# Shaping a minibinder against an Oxalobacteraceae GTPase

Our target was a GTPase from Oxalobacteraceae, possibly just one domain of the protein.

Target sequence: MTLTTLVSGARASTREAAIHAAIEADLAAQGSLQSTALILEGLSDGKFESTMPPGLDIKRIAPGCFCCIGNLTLRVTLNRILRKPPARLYISIADSTHLPQISAFLSSAPYDTLLELTPDLGCAA

Starting minibinder: SDYEEAKRYPGYEDEASRLFLREIVEVKRRGMTERNRRAFRRAIEHHRDDLTPEFRNFLLRLVNQ

Backbone model:
Amino acid sequence: MTLTTLVSGARASTREAAIHAAIEADLAAQGSLQSTALILEGLSDGKFESTMPPGLDIKRIAPGCFCCIGNLTLRVTLNRILRKPPARLYISIADSTHLPQISAFLSSAPYDTLLELTPDLGCAA
Amino acid sequence: SDYEEAKRYPGYEDEASRLFLREIVEVKRRGMTERNRRAFRRAIEHHRDDLTPEFRNFLLRLVNQ
Repeated sequence: MTLTTLVSGARASTREAAIHAAIEADLAAQGSLQSTALILEGLSDGKFESTMPPGLDIKRIAPGCFCCIGNLTLRVTLNRILRKPPARLYISIADSTHLPQISAFLSSAPYDTLLELTPDLGCAA
Repeated sequence: SDYEEAKRYPGYEDEASRLFLREIVEVKRRGMTERNRRAFRRAIEHHRDDLTPEFRNFLLRLVNQ
């Protein structure tokens, strides 16, 4: 089972800072980092990746591509990641109005047996 | 059928190829709109490294029919 946390908010930098803080908190609490993947909606500025611990599997999704056509882009990206399932997954989503349908999607087959959703990390503006 | 033709291309066995094919065929059955075509073209390009060139071209042909 992969522990999965959705992160939302309009600003990619804010969502990514929340993820960075969560990863650092886990590292501090556990002394080591479990296998971790990130699916990030938004354009990279290059700085986030350089500040992260090595070994993360980071996938980017261009703005506006996330929820098209039955979540096709998310499905392809997620299936690639789940070829070697991580212990932890963070999914960064720009539009918080999509959270209910994405949460329902991830709670449905086949992902309901693969992922365990944790409480969302909501980011103000 | 589109599935019978798809089986002849390199890359058909890959999960991403099958997922794209299934979604395109389903949307075509219900009635492909131009909005759907643009969305599929964007998704195919976004995942171009997940698809063989031959299968990508096949999918684009199906989308554009």

Nothing here was measured: every structure and every effect on binding is a computed prediction.

## The faces of helices 2 and 3

We began with R22→Y, A39→D and F40→K, and together these changes were predicted to hurt binding. In the starting design, the binder's R22, on helix 2, sat near the target's R75. On helix 3, A39 rested against target I69, and F40 against I69 and L72. The variant had no dependable placement on the target. Putting charges against that greasy patch was a plausible cause, though we could not single out one change. The starting design remained our baseline, meaning the best design so far.

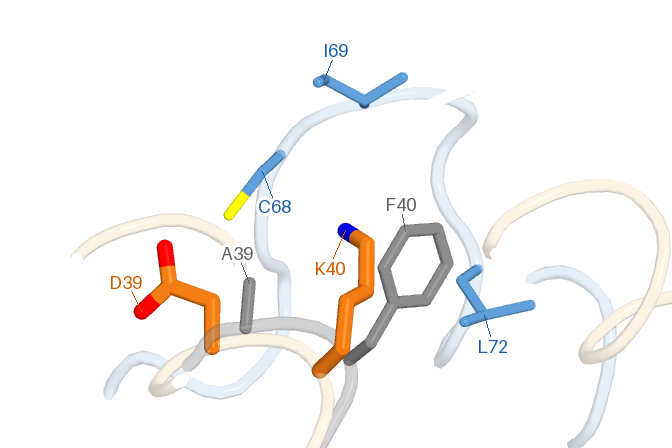
F40→K and A39→D near target C68, I69 and L72, with old side chains in gray, new ones in orange and target residues in blue. These views use one predicted model apiece and draw its polar contacts as dashes; the description keeps to bonds found in a majority of the models.

If the binder took on E15→H, its engagement with the target would likely be impaired. This helix 2 glutamate had lain against target N79 and hydrogen-bonded to it. With histidine, the binding arrangement became uncertain. Perhaps a mostly neutral ring was a poor substitute for an acid so near the target's arginines.

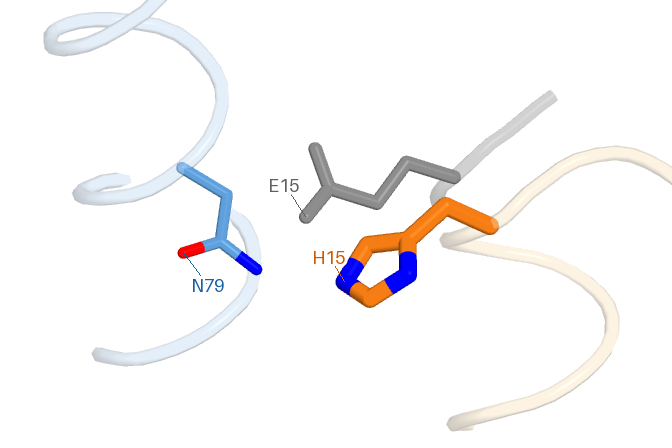
E15→H beside target N79.

Given D50→N, the variant was expected to fall short of the baseline in binding. D50, on helix 3, met target R80 through packing, a backbone hydrogen bond and a salt bridge. Asparagine keeps the shape and removes the charge, so the salt bridge was the obvious suspect, although the variant's position was too uncertain to confirm that.

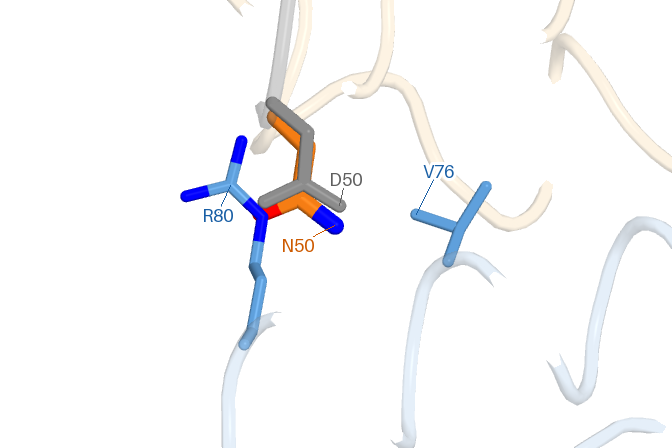
D50→N with target V76 and R80.

The short version for R22→E: likely better binding. The binder's arginine had placed one positive charge next to another, the target's R75. Glutamate only grazed R75, so the benefit probably came from relieving repulsion more than from making a new bond. This variant became the baseline.

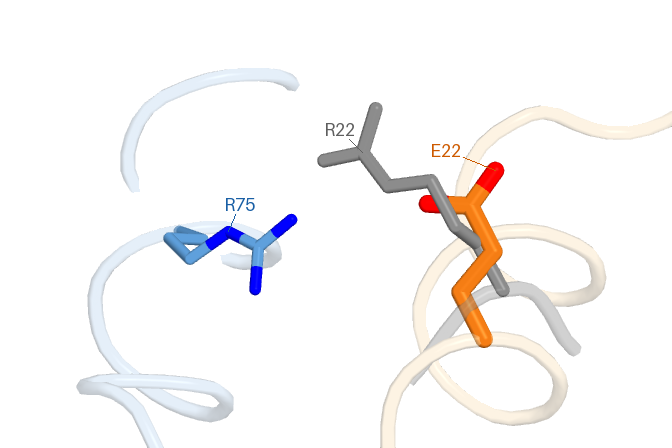
R22→E next to target R75.

## Helix 2 along L72, R75 and V76

Per the model, L19→I probably impaired recognition of the target. Leucine had packed against target R75 and V76, and isoleucine kept both and added N79. Elsewhere, the binder's E22 gained a salt bridge to R75 and its N36 reached target I69. But D14, in the loop before helix 2, lost its salt bridge to target R83, and H46, on helix 3, lost a hydrogen bond to the backbone of target R60. In this setting, those losses may have outweighed the gains.

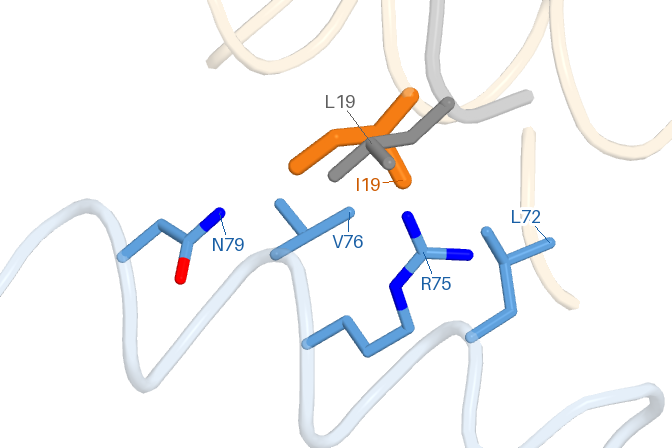
L19→I among target L72, R75, V76 and N79.

Next the binder was changed by F20→L, and what followed was a predicted impairment of binding. The phenylalanine had covered target L72 and V76, and without it no clear binding mode emerged. Leucine is hydrophobic too, so I would infer that the size or flatness of the ring mattered.

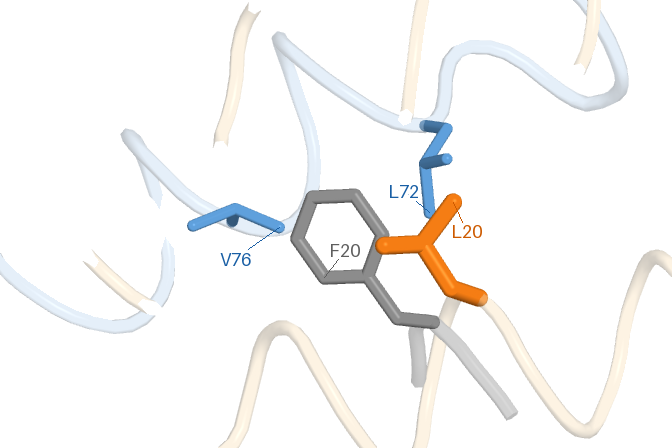
F20→L opposite target L72 and V76.

The E23→D change was predicted to hurt binding badly. E23 had done two jobs, leaning on target L72 and forming a salt bridge with R75. Aspartate carries the same charge on a shorter stem, yet the variant could not be reliably docked. It may have lacked the reach for this site, and it also supports a helix less well.

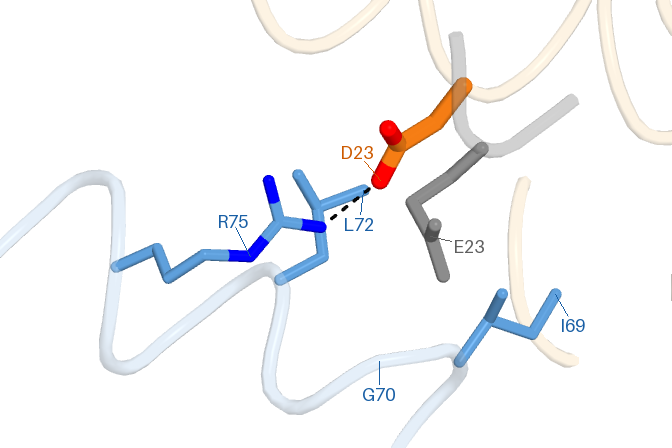
E23→D near target I69, G70, L72 and R75.

With A16→I, the binder's engagement would likely be weakened. Alanine had only brushed target V76, whereas isoleucine pressed against V76, R80 and R83. Meanwhile, the binder's H47, on helix 3, lost its packing against target T73. The extra bulk may have nudged the binder out of its seat, which reminds us that more contact at one position need not mean a better interface.

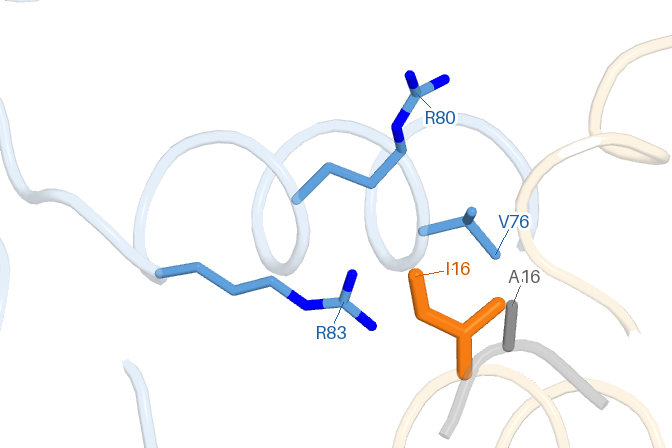
A16→I against target V76, R80 and R83.

Given F20→V, we could expect the variant to bind less well than the baseline. Again the ring over target L72 and V76 was gone, and again the complex was poorly defined. Valine is smaller still than leucine, and presumably could not fill the space either. The baseline still differed from the start only by R22→E.

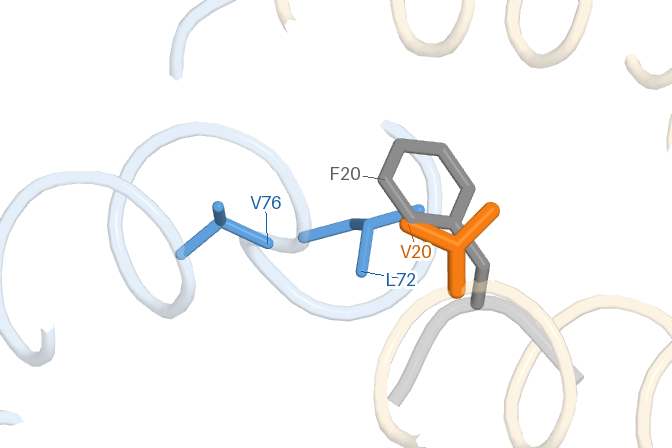
F20→V facing target L72 and V76.

## The arginine cluster and the target's loops

For E15→D, L19→I and H46→Q together, the short version was likely better binding. D15 kept the hydrogen bond to target N79 and added salt bridges to R80 and R83. I19 packed against target L72 as well as R75 and V76. H46 had touched target I61 and hydrogen-bonded to the backbone of R60, while Q46 bonded to the backbones of both R60 and A62. Elsewhere on the binder, A16 settled against V76, E22 paired with R75, and D50 gained a backbone hydrogen bond to R80.

Remember that L19→I alone had been unfavorable. Its partners may have compensated for it or changed how it fitted, and we could not divide the credit. All three changes entered the baseline.

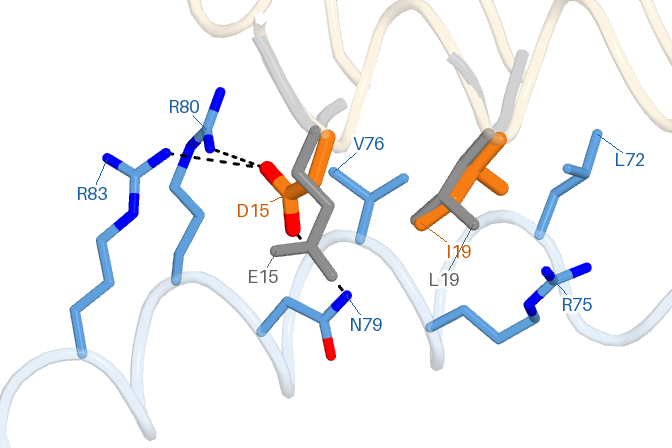
L19→I and E15→D with target L72, R75, V76, N79, R80 and R83.

According to the model, E23→H probably enhanced recognition of the target. The glutamate's salt bridge to target R75 disappeared, but histidine hydrogen-bonded to the backbone of I69 and nestled against I69, G70 and L72. A ring with polar nitrogens can both pack and bond, which seemed to suit this loop in a way the short aspartate could not. The binder's E22 was also still there to serve R75. We carried H23 forward.

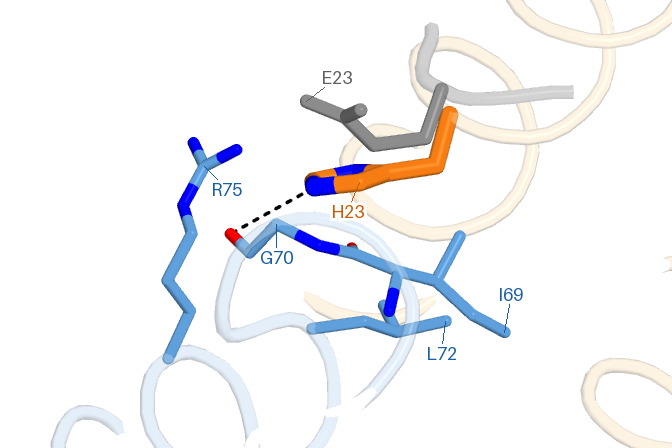
E23→H beside target I69, G70, L72 and R75.

The binder was then changed by I19→E, H23→L and A43→T, and the predicted consequence was a severe impairment. I19 had rested on target R75 and V76, H23 had held the I69 loop, and A43, on helix 3, had lightly touched L72 and T73. The new contacts could not be trusted. A charge beside V76, the loss of histidine's hydrogen bond, or crowding by threonine could each have contributed.

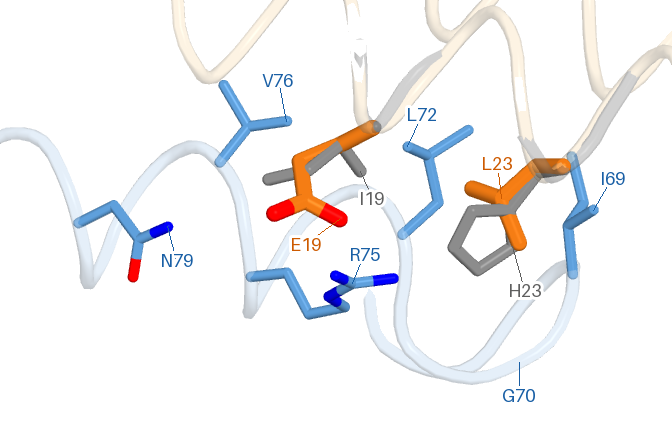
H23→L and I19→E, with the variant laid onto the earlier design's pose, near target I69, G70, L72, R75, V76 and N79.

## Side chains around V76

The A16→G change was expected to do major harm to binding. By now alanine packed against target V76, and glycine scarcely reached it. The binder's D50 lost its contact with V76 too. Glycine removes the methyl group and tends to loosen a helix. Taken with the isoleucine result, this suggested a position with room for a small side chain and a real use for one.

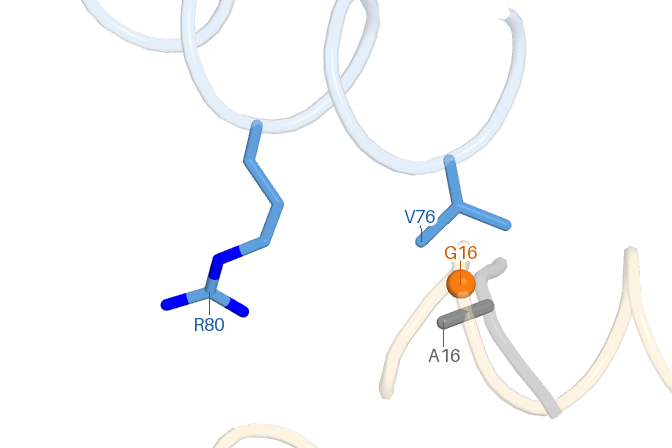
A16→G near target V76 and R80.

If the binder took on I19→P, its engagement would likely be greatly impaired. Proline still touched target R75 and V76, as isoleucine had. The losses appeared elsewhere: the binder's D14 let go of R83, D15 lost its hydrogen bond to N79, and D50 came off V76. Proline cannot donate a backbone hydrogen bond, so it probably distorted helix 2 and displaced the acids just before it.

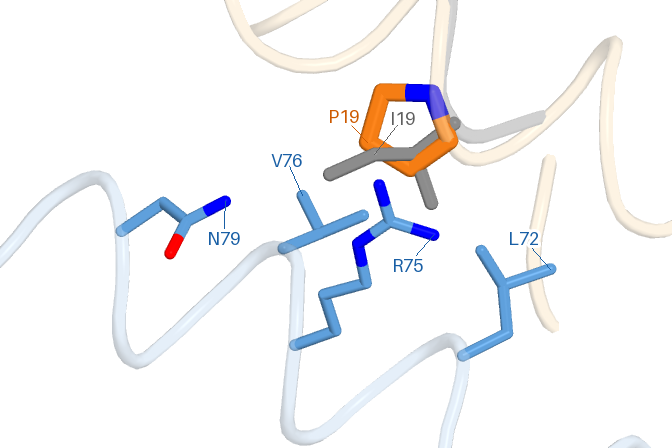
I19→P with target L72, R75, V76 and N79.

Given F20→Y, the variant was expected to fall far short of the baseline in binding. Tyrosine kept the ring that had covered target L72 and V76, yet no convincing complex resulted. Its hydroxyl may have had neither room nor a polar partner there. So two smaller side chains and a slightly larger, more polar one had all fared worse than phenylalanine.

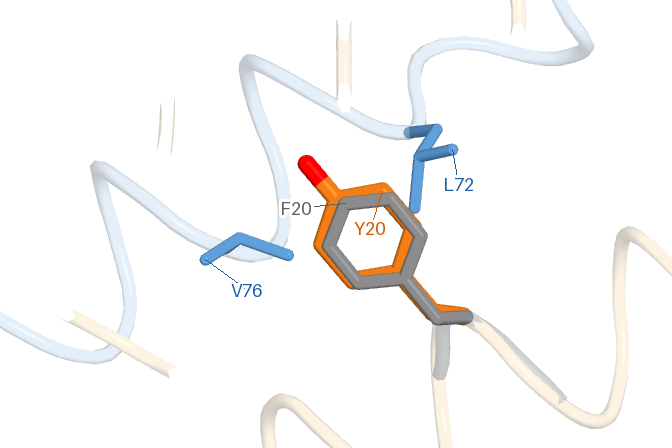
F20→Y, with the variant laid onto the earlier design's pose, by target L72 and V76.

## The rim of the interface and helix 3

The short version for D14→Y, D15→S and F40→E: likely much worse binding. Both aspartates had formed salt bridges with target R80 and R83, D15 had also bonded to N79, and F40 had covered I69 and L72. The variant found no settled position. It removed acids from a positive patch and put one on a hydrophobic patch, and either mismatch might have been enough.

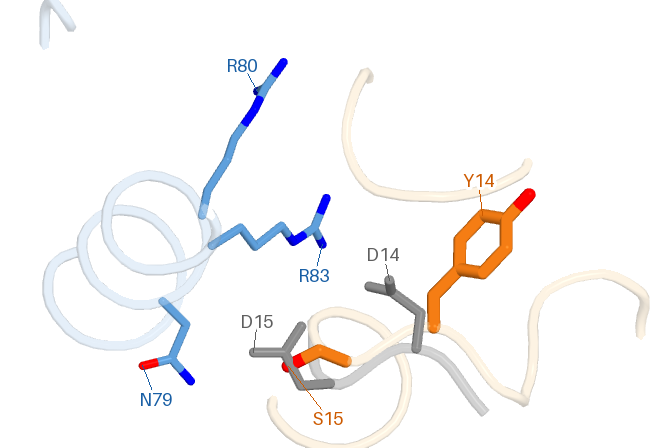
D15→S and D14→Y near target N79, R80 and R83.

Per the model, I19→G, A39→Y and Q46→E probably impaired recognition severely. With the binder's placement in doubt, we could reason only from the old contacts. Glycine had no side chain to lay on target R75 and V76. Tyrosine brought bulk where alanine had fitted against I69. And glutamate, unlike glutamine, cannot normally donate a side-chain hydrogen bond to the backbone around target R60 and A62. Their separate costs remained unknown.

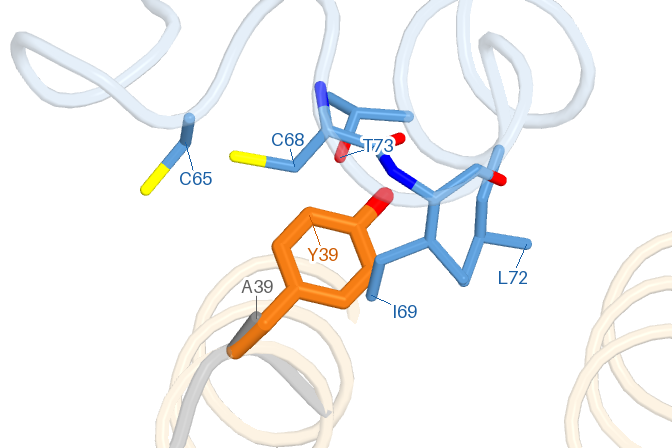
A39→Y, with the variant laid onto the earlier design's pose, among target C65, C68, I69, L72 and T73.

The binder was changed by E22→R, H23→K and Q46→H, and what followed was a large predicted drop in binding. R22 gave up the salt bridge to target R75 and found no lasting partner. K23 retained only packing against I69. H46 lost glutamine's hydrogen bonds and merely skimmed target R60, I61 and T73. The binder's D14 and D15 also released R83, and F20 left V76. Extra positive charge near R75 plausibly contributed, in keeping with the earlier single change at position 22.

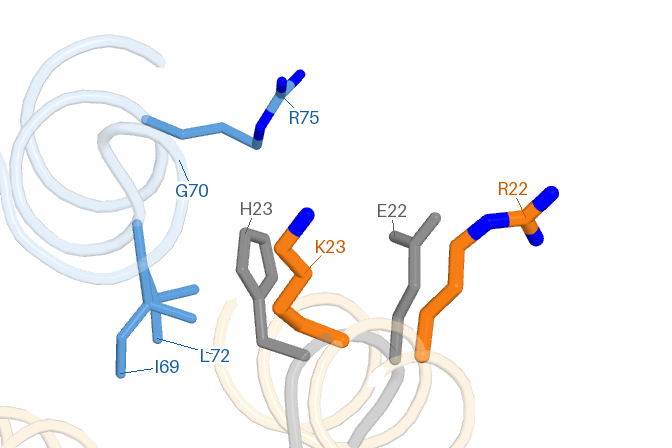
H23→K and E22→R near target I69, G70, L72 and R75.

The Q46→Y, H47→F and D50→Q changes were predicted to be roughly neutral for binding. Y46 kept the hydrogen bond to the backbone of target R60, but not the contacts with I61 and A62. F47 packed against T73 and V76 just as histidine had. Q50 kept only its packing against R80. Elsewhere, the binder's D15 gained packing against N79, D14 and D15 lost their bridges to R83, and F20 lost V76. The contacts did not explain why so many losses cost so little, but the charge at position 50 was evidently dispensable in this combination. We kept the baseline.

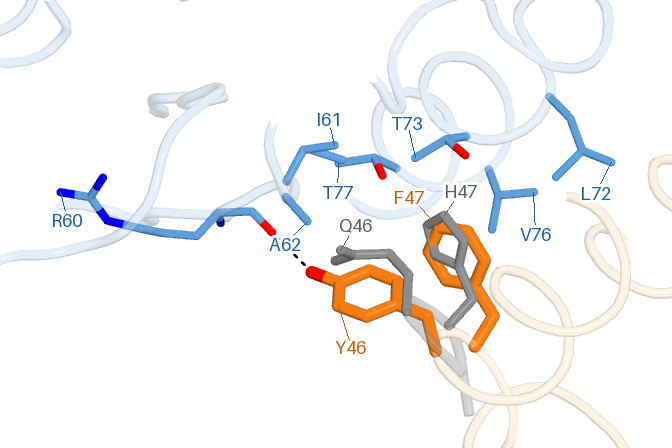
H47→F and Q46→Y with target R60, I61, A62, L72, T73, V76 and T77.

## What this target asked of a binder

The best design overall carried E15→D, L19→I, R22→E, E23→H and H46→Q. It was predicted to bind far better than the start, with a confidently modelled interface.

Final sequence: SDYEEAKRYPGYEDDASRIFLEHIVEVKRRGMTERNRRAFRRAIEQHRDDLTPEFRNFLLRLVNQ

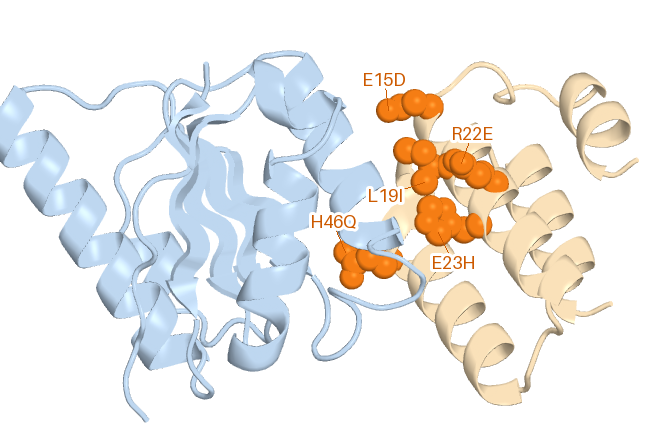
The whole final complex, with the target in pale blue, the binder in pale orange and the side chains that differ from the start as orange spheres.

The predictions favored a closely fitted hydrophobic center over the target's I69, L72 and V76. On the binder, that meant phenylalanine at 20, alanine at 16, and leucine or isoleucine at 19, with isoleucine succeeding only alongside other changes. A39 and F40 covered I69, and a ring at 47 lay against T73 and V76, though none of these was tested alone.

Around that center, the predictions favored acids facing the target's arginines: D14 and D15 toward R80 and R83, E22 toward R75, and, less strictly, D50 toward R80. They also favored side chains able to hydrogen-bond to the target's backbone, with histidine at 23 for I69 and, on less direct evidence, glutamine at 46 for R60 and A62.

The things to avoid, by these predictions, were positive charge near R75, glycine or proline in the contact face of helix 2, bulk at 16, aspartate at 23, any of the tested replacements for F20, and probably charged side chains on the hydrophobic center.